# A nanobody against a MerR family regulator

The target is a MerR family transcriptional regulator from Gammaproteobacteria, and the sequence used here may cover just one domain of it.

Target sequence: MAVTGMIFDETAEITVVELCAACSVDQQMIKDLIAEGILELIDNGGEKTRLPYSSVRRTHTVVHLQRDLGVNLAGAALALELLERIEHLRARLRQR

The binder is a 126-residue nanobody, numbered sequentially along its chain, as is the target.

Starting nanobody: QVQLVESGGGPVEAGGSLRLSCAASGRDLDEYAIAWFRQAPGKEREFLSVLRWDKGSTSIADSVKGRFTMSRDPAKITVYLQMNGLKPEDTAVYYCAAGDQFLLRSRGNPERYDDWGQGTQVTVSS

Predicted starting complex, target first:
Amino acid sequence: MAVTGMIFDETAEITVVELCAACSVDQQMIKDLIAEGILELIDNGGEKTRLPYSSVRRTHTVVHLQRDLGVNLAGAALALELLERIEHLRARLRQR
Amino acid sequence: QVQLVESGGGPVEAGGSLRLSCAASGRDLDEYAIAWFRQAPGKEREFLSVLRWDKGSTSIADSVKGRFTMSRDPAKITVYLQMNGLKPEDTAVYYCAAGDQFLLRSRGNPERYDDWGQGTQVTVSS
């Protein structure tokens, strides 16, 4: 979300180039995150150049985990898996 | 719970191609990731690829990257595994499986998938 109050479109996509710019990382970092399963390309009729916009948050989280805790990418992937599952469960509980 | 039925396996010559299909049915598919695994005789199940139903995004194992691609047809509720440049070592029973949408590192662990198809045999002759 670029500005306060904008509604995020869940169908929004981002290119690898845009993701690198948004997160201040190089393309090799993005390739590494794809190899670890942290980031995934959208299969848009065989085109492999775009990712879900949620990739921005994932990439930021990995960078912070590595910087703050020194985890490797495998550890970051596990942490993300658990954090996102926790948030999903919390969201379901708030809907009760 | 998701019901899964694989098809499209069979014999193929080395260098050839096959497209496997996995027809899915069930409620709340957006909560699921659907993966392809294979199992050669005497070996453990090997992760090949996974697709998140909600966004159609995919992850593919390094061992088959560049040769295998995964896709879906939302209208038919079907995922596909396109296999090109087949080698005799690709001979195996191929399975589709469904697990929760949050699998990242755990995507390669068969125990994280609760629903499995019956499998389809792929045999690559030299």

The site on the target is mostly helical. It includes a stretch from I34 to E36, the adjoining loop through E40 and L41, P52 on a strand, and a helical face from A74 to R92 that mixes greasy and charged side chains.

All the structures and binding outcomes here came from computation, and none was measured. Each mutant was compared with the working design, the best one so far, which at first was the starting nanobody.

## CDR2 at the target's loop, CDR3 at its helices

The first mutant combined R52→D, K55→R and L104→F, and was predicted to lose a great deal of affinity. The binder's R52 had formed a salt bridge with target E40, K55 had rested on target P52, and L104 had nestled against target R58, L80 and E81. No reliable pose emerged for the mutant. Aspartate facing E40 could be repulsive, but none of the mutations can be singled out.

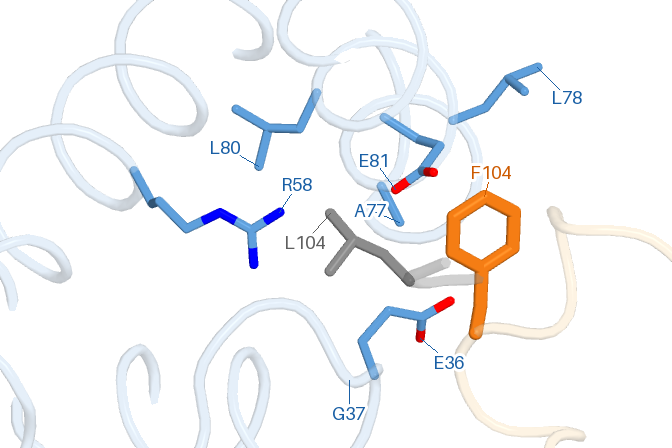
L104→F near target R58, L80 and E81, with the old side chain in gray, the new one in orange and target residues in blue. Dashes in these pictures mark polar contacts in a single prediction; only those that persist from model to model count as bonds in the text.

S59→K also compared very poorly with the working design in the prediction. The serine had lain against target E40, and the lysine mutant could not be placed with confidence. A positive charge beside a glutamate sounds attractive, and the contacts did not explain the result.

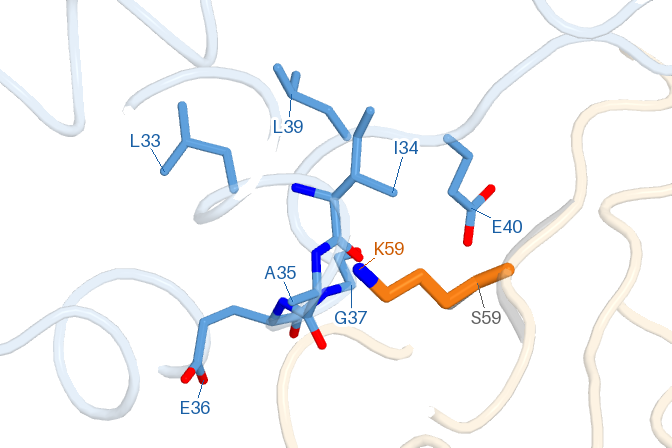
S59→K, laid onto the earlier design's pose, near target G37 and E40.

For K55→I, the computed outlook was strongly negative. The lysine had touched target P52 and hydrogen-bonded to the backbone of target E10. Isoleucine has no side-chain donor, which may be why the complex became uncertain, although the lost charge or the branched shape could also have mattered.

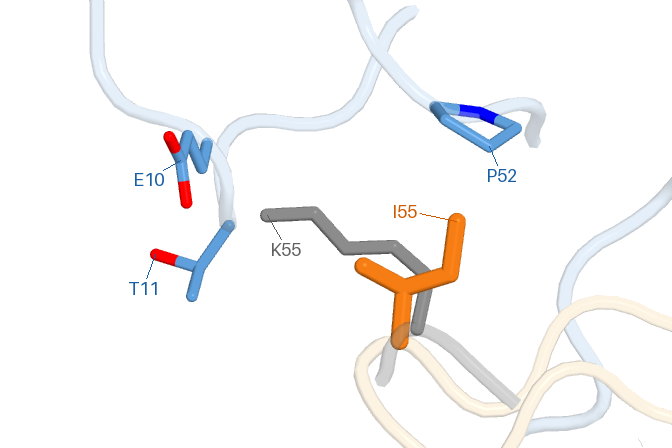
K55→I beside target E10, T11 and P52.

L104→N sharply weakened predicted binding. The leucine had sat against target L80, R58 and E81, with its backbone hydrogen-bonded to E81. Asparagine is similar in size but polar, so the absence of a convincing pose suggested that this spot wants a greasy side chain.

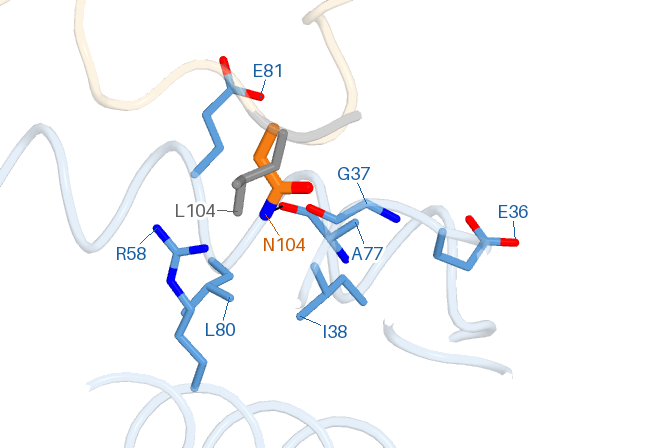
L104→N among target R58, A77, L80 and E81.

With S57→N, the modelled complex seemed far more loosely bound. The serine had fitted against target E40 and P52 while hydrogen-bonding to E40. The mutant's position was unresolved, and since asparagine can also donate hydrogen bonds, its extra bulk was a plausible culprit.

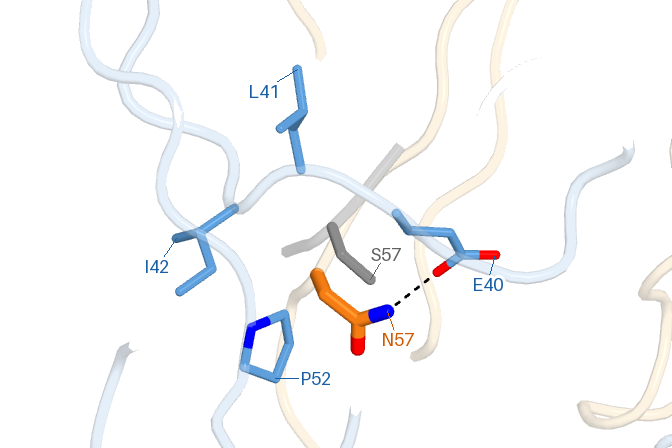
S57→N beside target E40, L41 and P52.

Together, R52→H, T58→Y and F102→E would make binding much weaker, on this prediction. Histidine was unlikely to preserve the salt bridge to target E40, and glutamate replaced a ring that had lain across target E84, R85 and H88. The binder's T58 had bonded to target L41, backbone to backbone. With no trustworthy pose, the blame could not be divided.

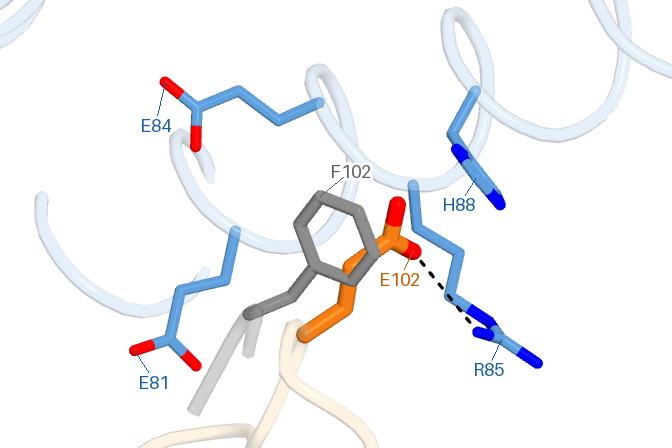
F102→E facing target E84, R85 and H88.

Incorporating L104→G was expected to cut affinity steeply. Glycine removed the side chain that had met target R58, L80 and E81, and no dependable pose was found. As with asparagine, lost hydrophobic packing was the likely cause, perhaps compounded by a floppier loop.

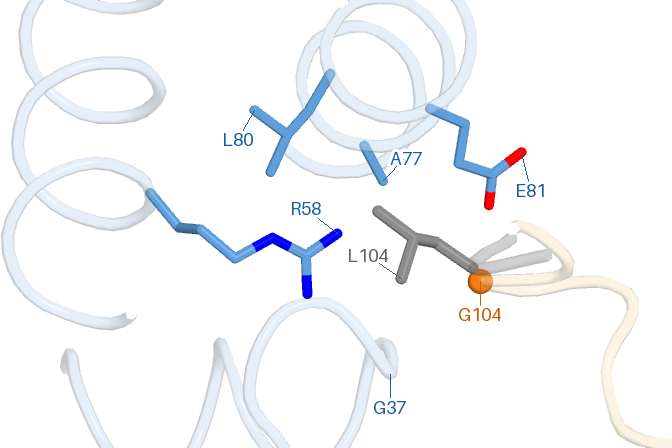
L104→G near target R58, L80 and E81.

## The edges of the interface

L103→R came out behind the working design in predicted binding. The leucine had only grazed target E81 and R85, yet the mutant lacked a clear pose. Arginine may have been unwelcome so near the positive R85, though such light contacts offered little evidence.

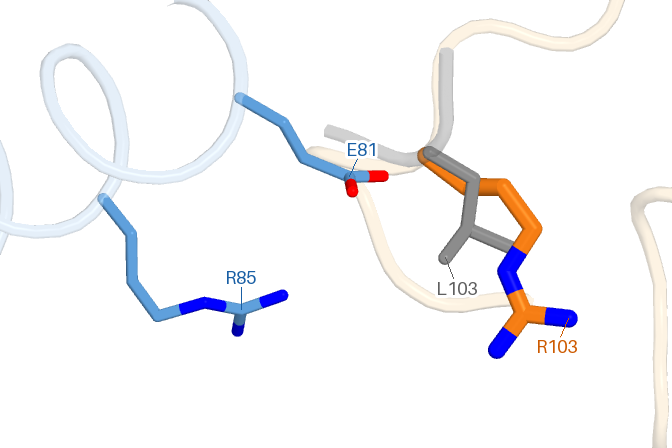
L103→R beside target E81 and R85.

The modelled outlook for V50→N was negative. The valine had brushed target E40, whereas asparagine made no consistent contact. Elsewhere, binder E31 gained a salt bridge to target R92, but S59 came away from target E40 and R107 lost its hydrogen bond to the target's E36 backbone. The valine may have been helping to position its neighbours.

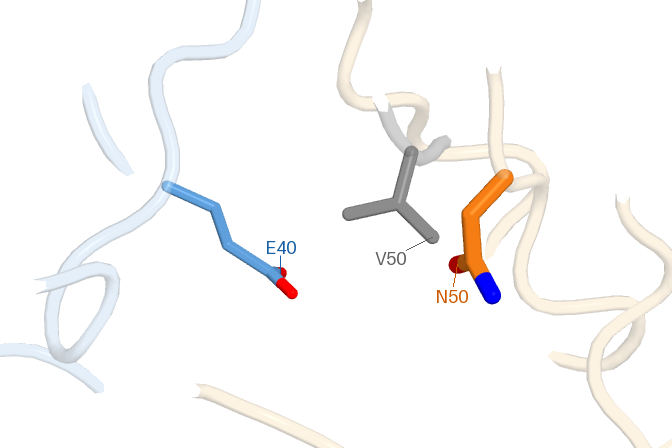
V50→N near target E40.

R107→Y greatly weakened computed binding. The arginine had hydrogen-bonded to the backbone of target A35 and E36, where a helix gives way to a loop. Carbonyls at the end of a helix suit a positive donor, and tyrosine, which yielded no firm pose, probably could not fill that role.

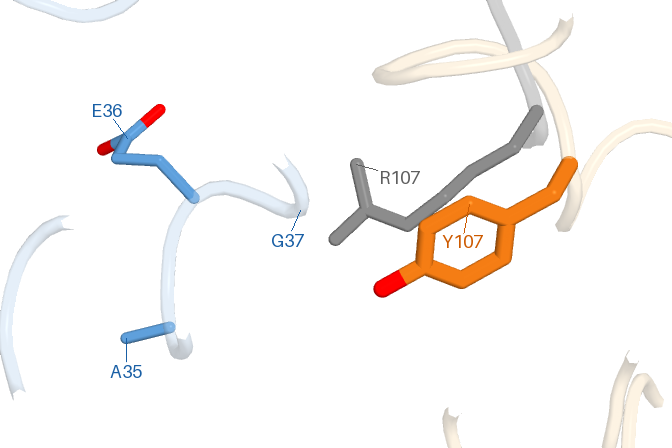
R107→Y beside target A35, E36 and G37.

With E31→D in CDR1, the predicted complex seemed much less tightly bound. The glutamate had hydrogen-bonded to target H88. Aspartate keeps the charge but is one carbon shorter, so it may have fallen short, though the pose was too uncertain to tell.

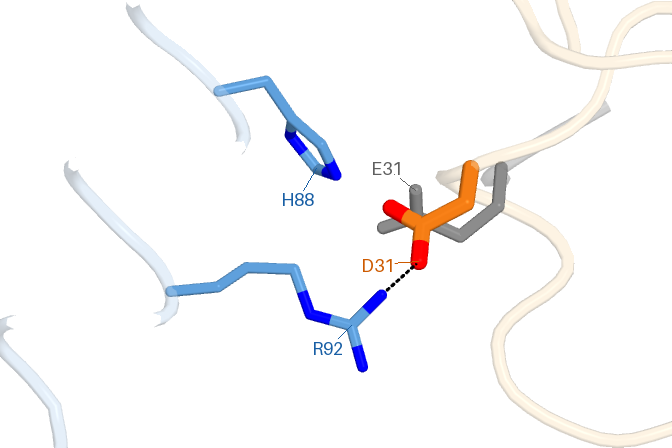
E31→D near target H88 and R92.

## The charged patches around target E40 and R85

On the next prediction, S57→D, T58→S and D100→E would jointly make binding far weaker. Aspartate put a negative charge where S57 had bonded to target E40, serine trimmed the residue paired with target L41, and glutamate lengthened the salt-bridge partner of target R85. The mutant had no credible pose, and repulsion from E40 was only one possible cause.

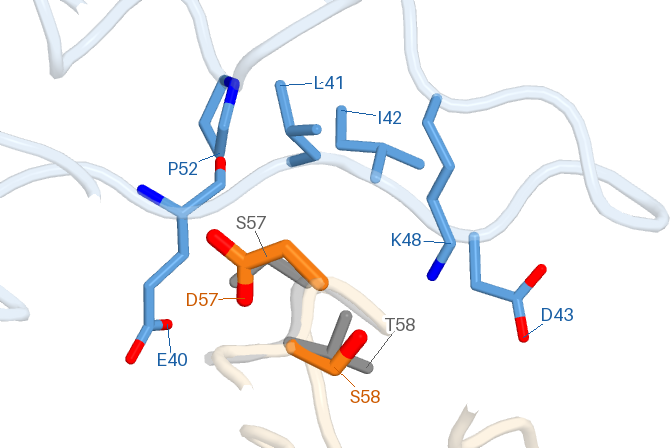
S57→D and T58→S, laid onto the earlier design's pose, near target E40, L41 and P52.

Incorporating D100→E, F102→V and R105→K was predicted to reduce affinity heavily. Besides altering the partner of target R85, this shrank the side chain lying on target E84, R85 and H88. It also replaced R105, which had formed a salt bridge with target E36 and leaned on target A74 and A77. Every charge was preserved, yet no secure pose emerged, hinting that shape and reach mattered somewhere in the set.

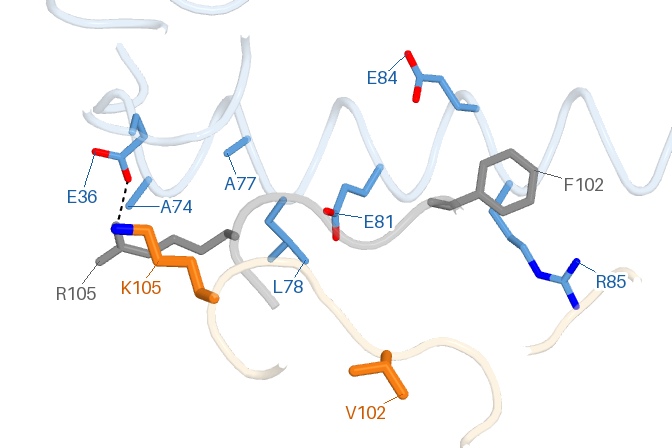
R105→K and F102→V near target E36, A77, E84 and R85.

## Around target G37 and L41

S59→Y came out ahead of the working design in predicted binding. Where serine had touched only target E40, tyrosine also covered target G37, and binder R107 gained a hydrogen bond to the G37 backbone. Glycine leaves an exposed surface that a flat ring can plausibly cover better than the lysine tried earlier. This mutant became the working design.

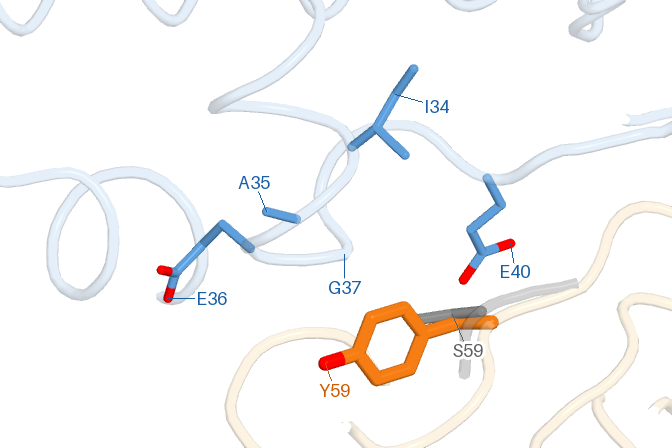
S59→Y beside target G37 and E40.

For T58→I, Y59→S and S106→D together, the computed outlook was positive. I58 kept the backbone hydrogen bond to target L41. The restored S59 only skimmed target I34, G37 and E40, and R107 lost its grip on G37. D106 had no steady target contact, although S106 had hydrogen-bonded to target E81.

These contacts did not explain the gain, and no mutation could take the credit alone. The combination became the working design, carrying I58 and D106 forward and dropping the tyrosine.

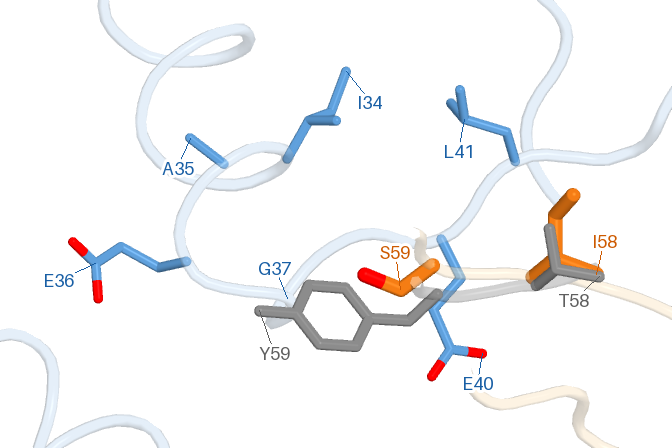
Y59→S and T58→I near target G37, E40 and L41.

S57→G had essentially no effect on predicted binding, and the working design stayed as it was. Glycine gave up serine's hydrogen bond to target E40 and only brushed E40 and L41. Binder K55 gained a salt bridge to target E10, while binder R52 came near the like-charged target R58. Taken with the asparagine and aspartate mutants, this suggested that smallness mattered more here than the hydroxyl.

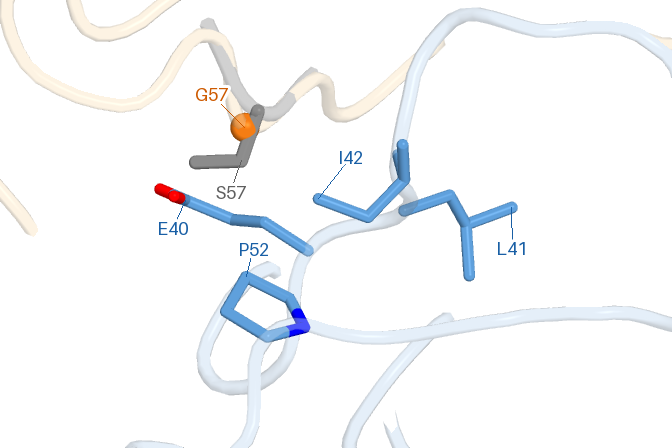
S57→G beside target E40, L41 and P52.

With R107→S, the modelled complex seemed far more loosely bound. By now the arginine had only light contact with target A35, E36 and G37, and serine had none that lasted. Binder R105 regained a salt bridge to target E36, but L104 slipped off target L80. Since tyrosine had also fared badly, the arginine may have contributed through its charge or by steadying CDR3.

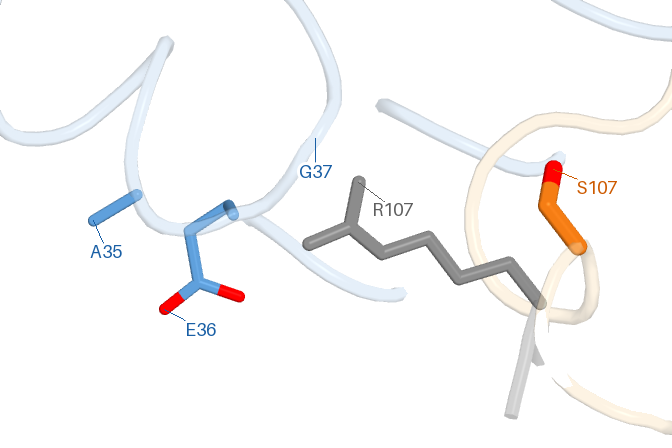
R107→S near target A35, E36 and G37.

On this prediction, combining V50→T, I58→W and S59→K would make binding much weaker. V50 and S59 had both lightly touched target E40, while I58 had held the backbone link to target L41. The mutant could not be confidently positioned. K59 had already scored poorly on its own, so the result said little about threonine or tryptophan.

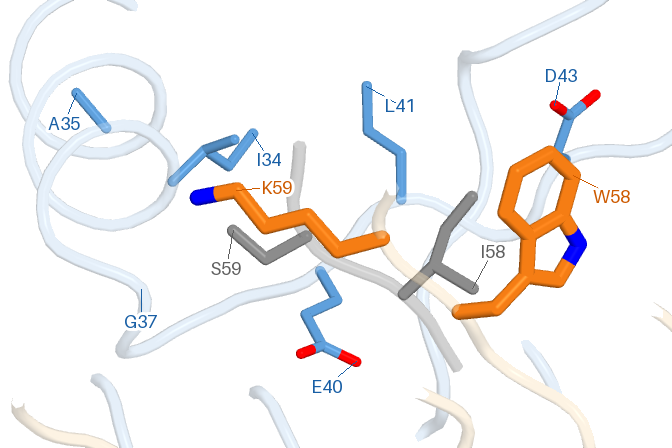
I58→W and S59→K near target G37, E40 and L41.

## Opposite target R85

Incorporating D100→Q was expected to lower affinity drastically. The aspartate had formed a salt bridge with target R85, which neutral glutamine cannot do, and no reliable pose remained. Both earlier mutants carrying glutamate here had also fared badly, albeit with other mutations, so length may have mattered along with charge.

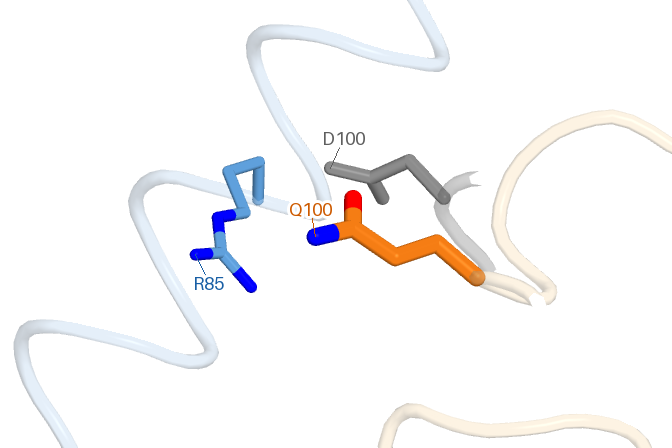
D100→Q facing target R85.

## What this target wants from a binder

The best design overall differed from the start only by T58→I and S106→D. It had a confidently modelled interface and far better predicted binding than the starting nanobody.

Final nanobody: QVQLVESGGGPVEAGGSLRLSCAASGRDLDEYAIAWFRQAPGKEREFLSVLRWDKGSISIADSVKGRFTMSRDPAKITVYLQMNGLKPEDTAVYYCAAGDQFLLRDRGNPERYDDWGQGTQVTVSS

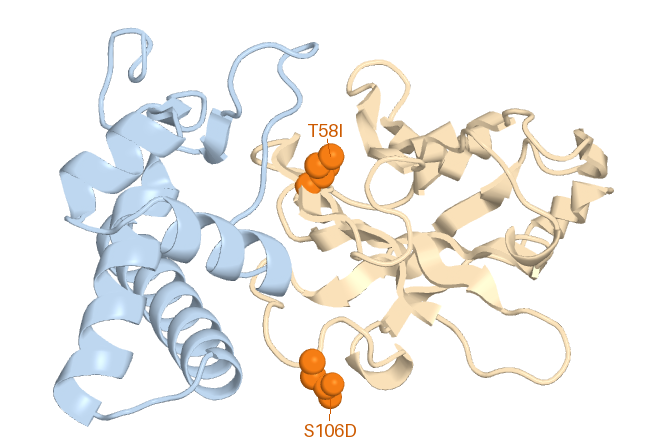
The whole final complex, with the target in pale blue, the binder in pale orange and the side chains that differ from the start as orange spheres.

In CDR2, the predictions favored arginine at 52 to pair with target E40, lysine at 55 against target P52, and a small residue at 57. Position 58 held target L41 through its backbone, with isoleucine in the best combination. Position 59 accepted serine or tyrosine.

In CDR3, they favored a short acid at 100 for target R85 and a greasy leucine at 104 against target R58, A77 and L80. The best design also kept the F102 ring across target E84, R85 and H88, R105 against target A77 and L78, and a salt bridge from R112 to target E81, though none of these was tested alone. Target E81 also hydrogen-bonded to the backbone of binder residues 104 and 105.

The predictions argued against a polar or absent side chain at binder position 104, extra bulk at 57, neutralizing D100, shortening E31, and adding positive charge at 59 or 103. They also favored keeping V50 and R107, however lightly those residues touched the target.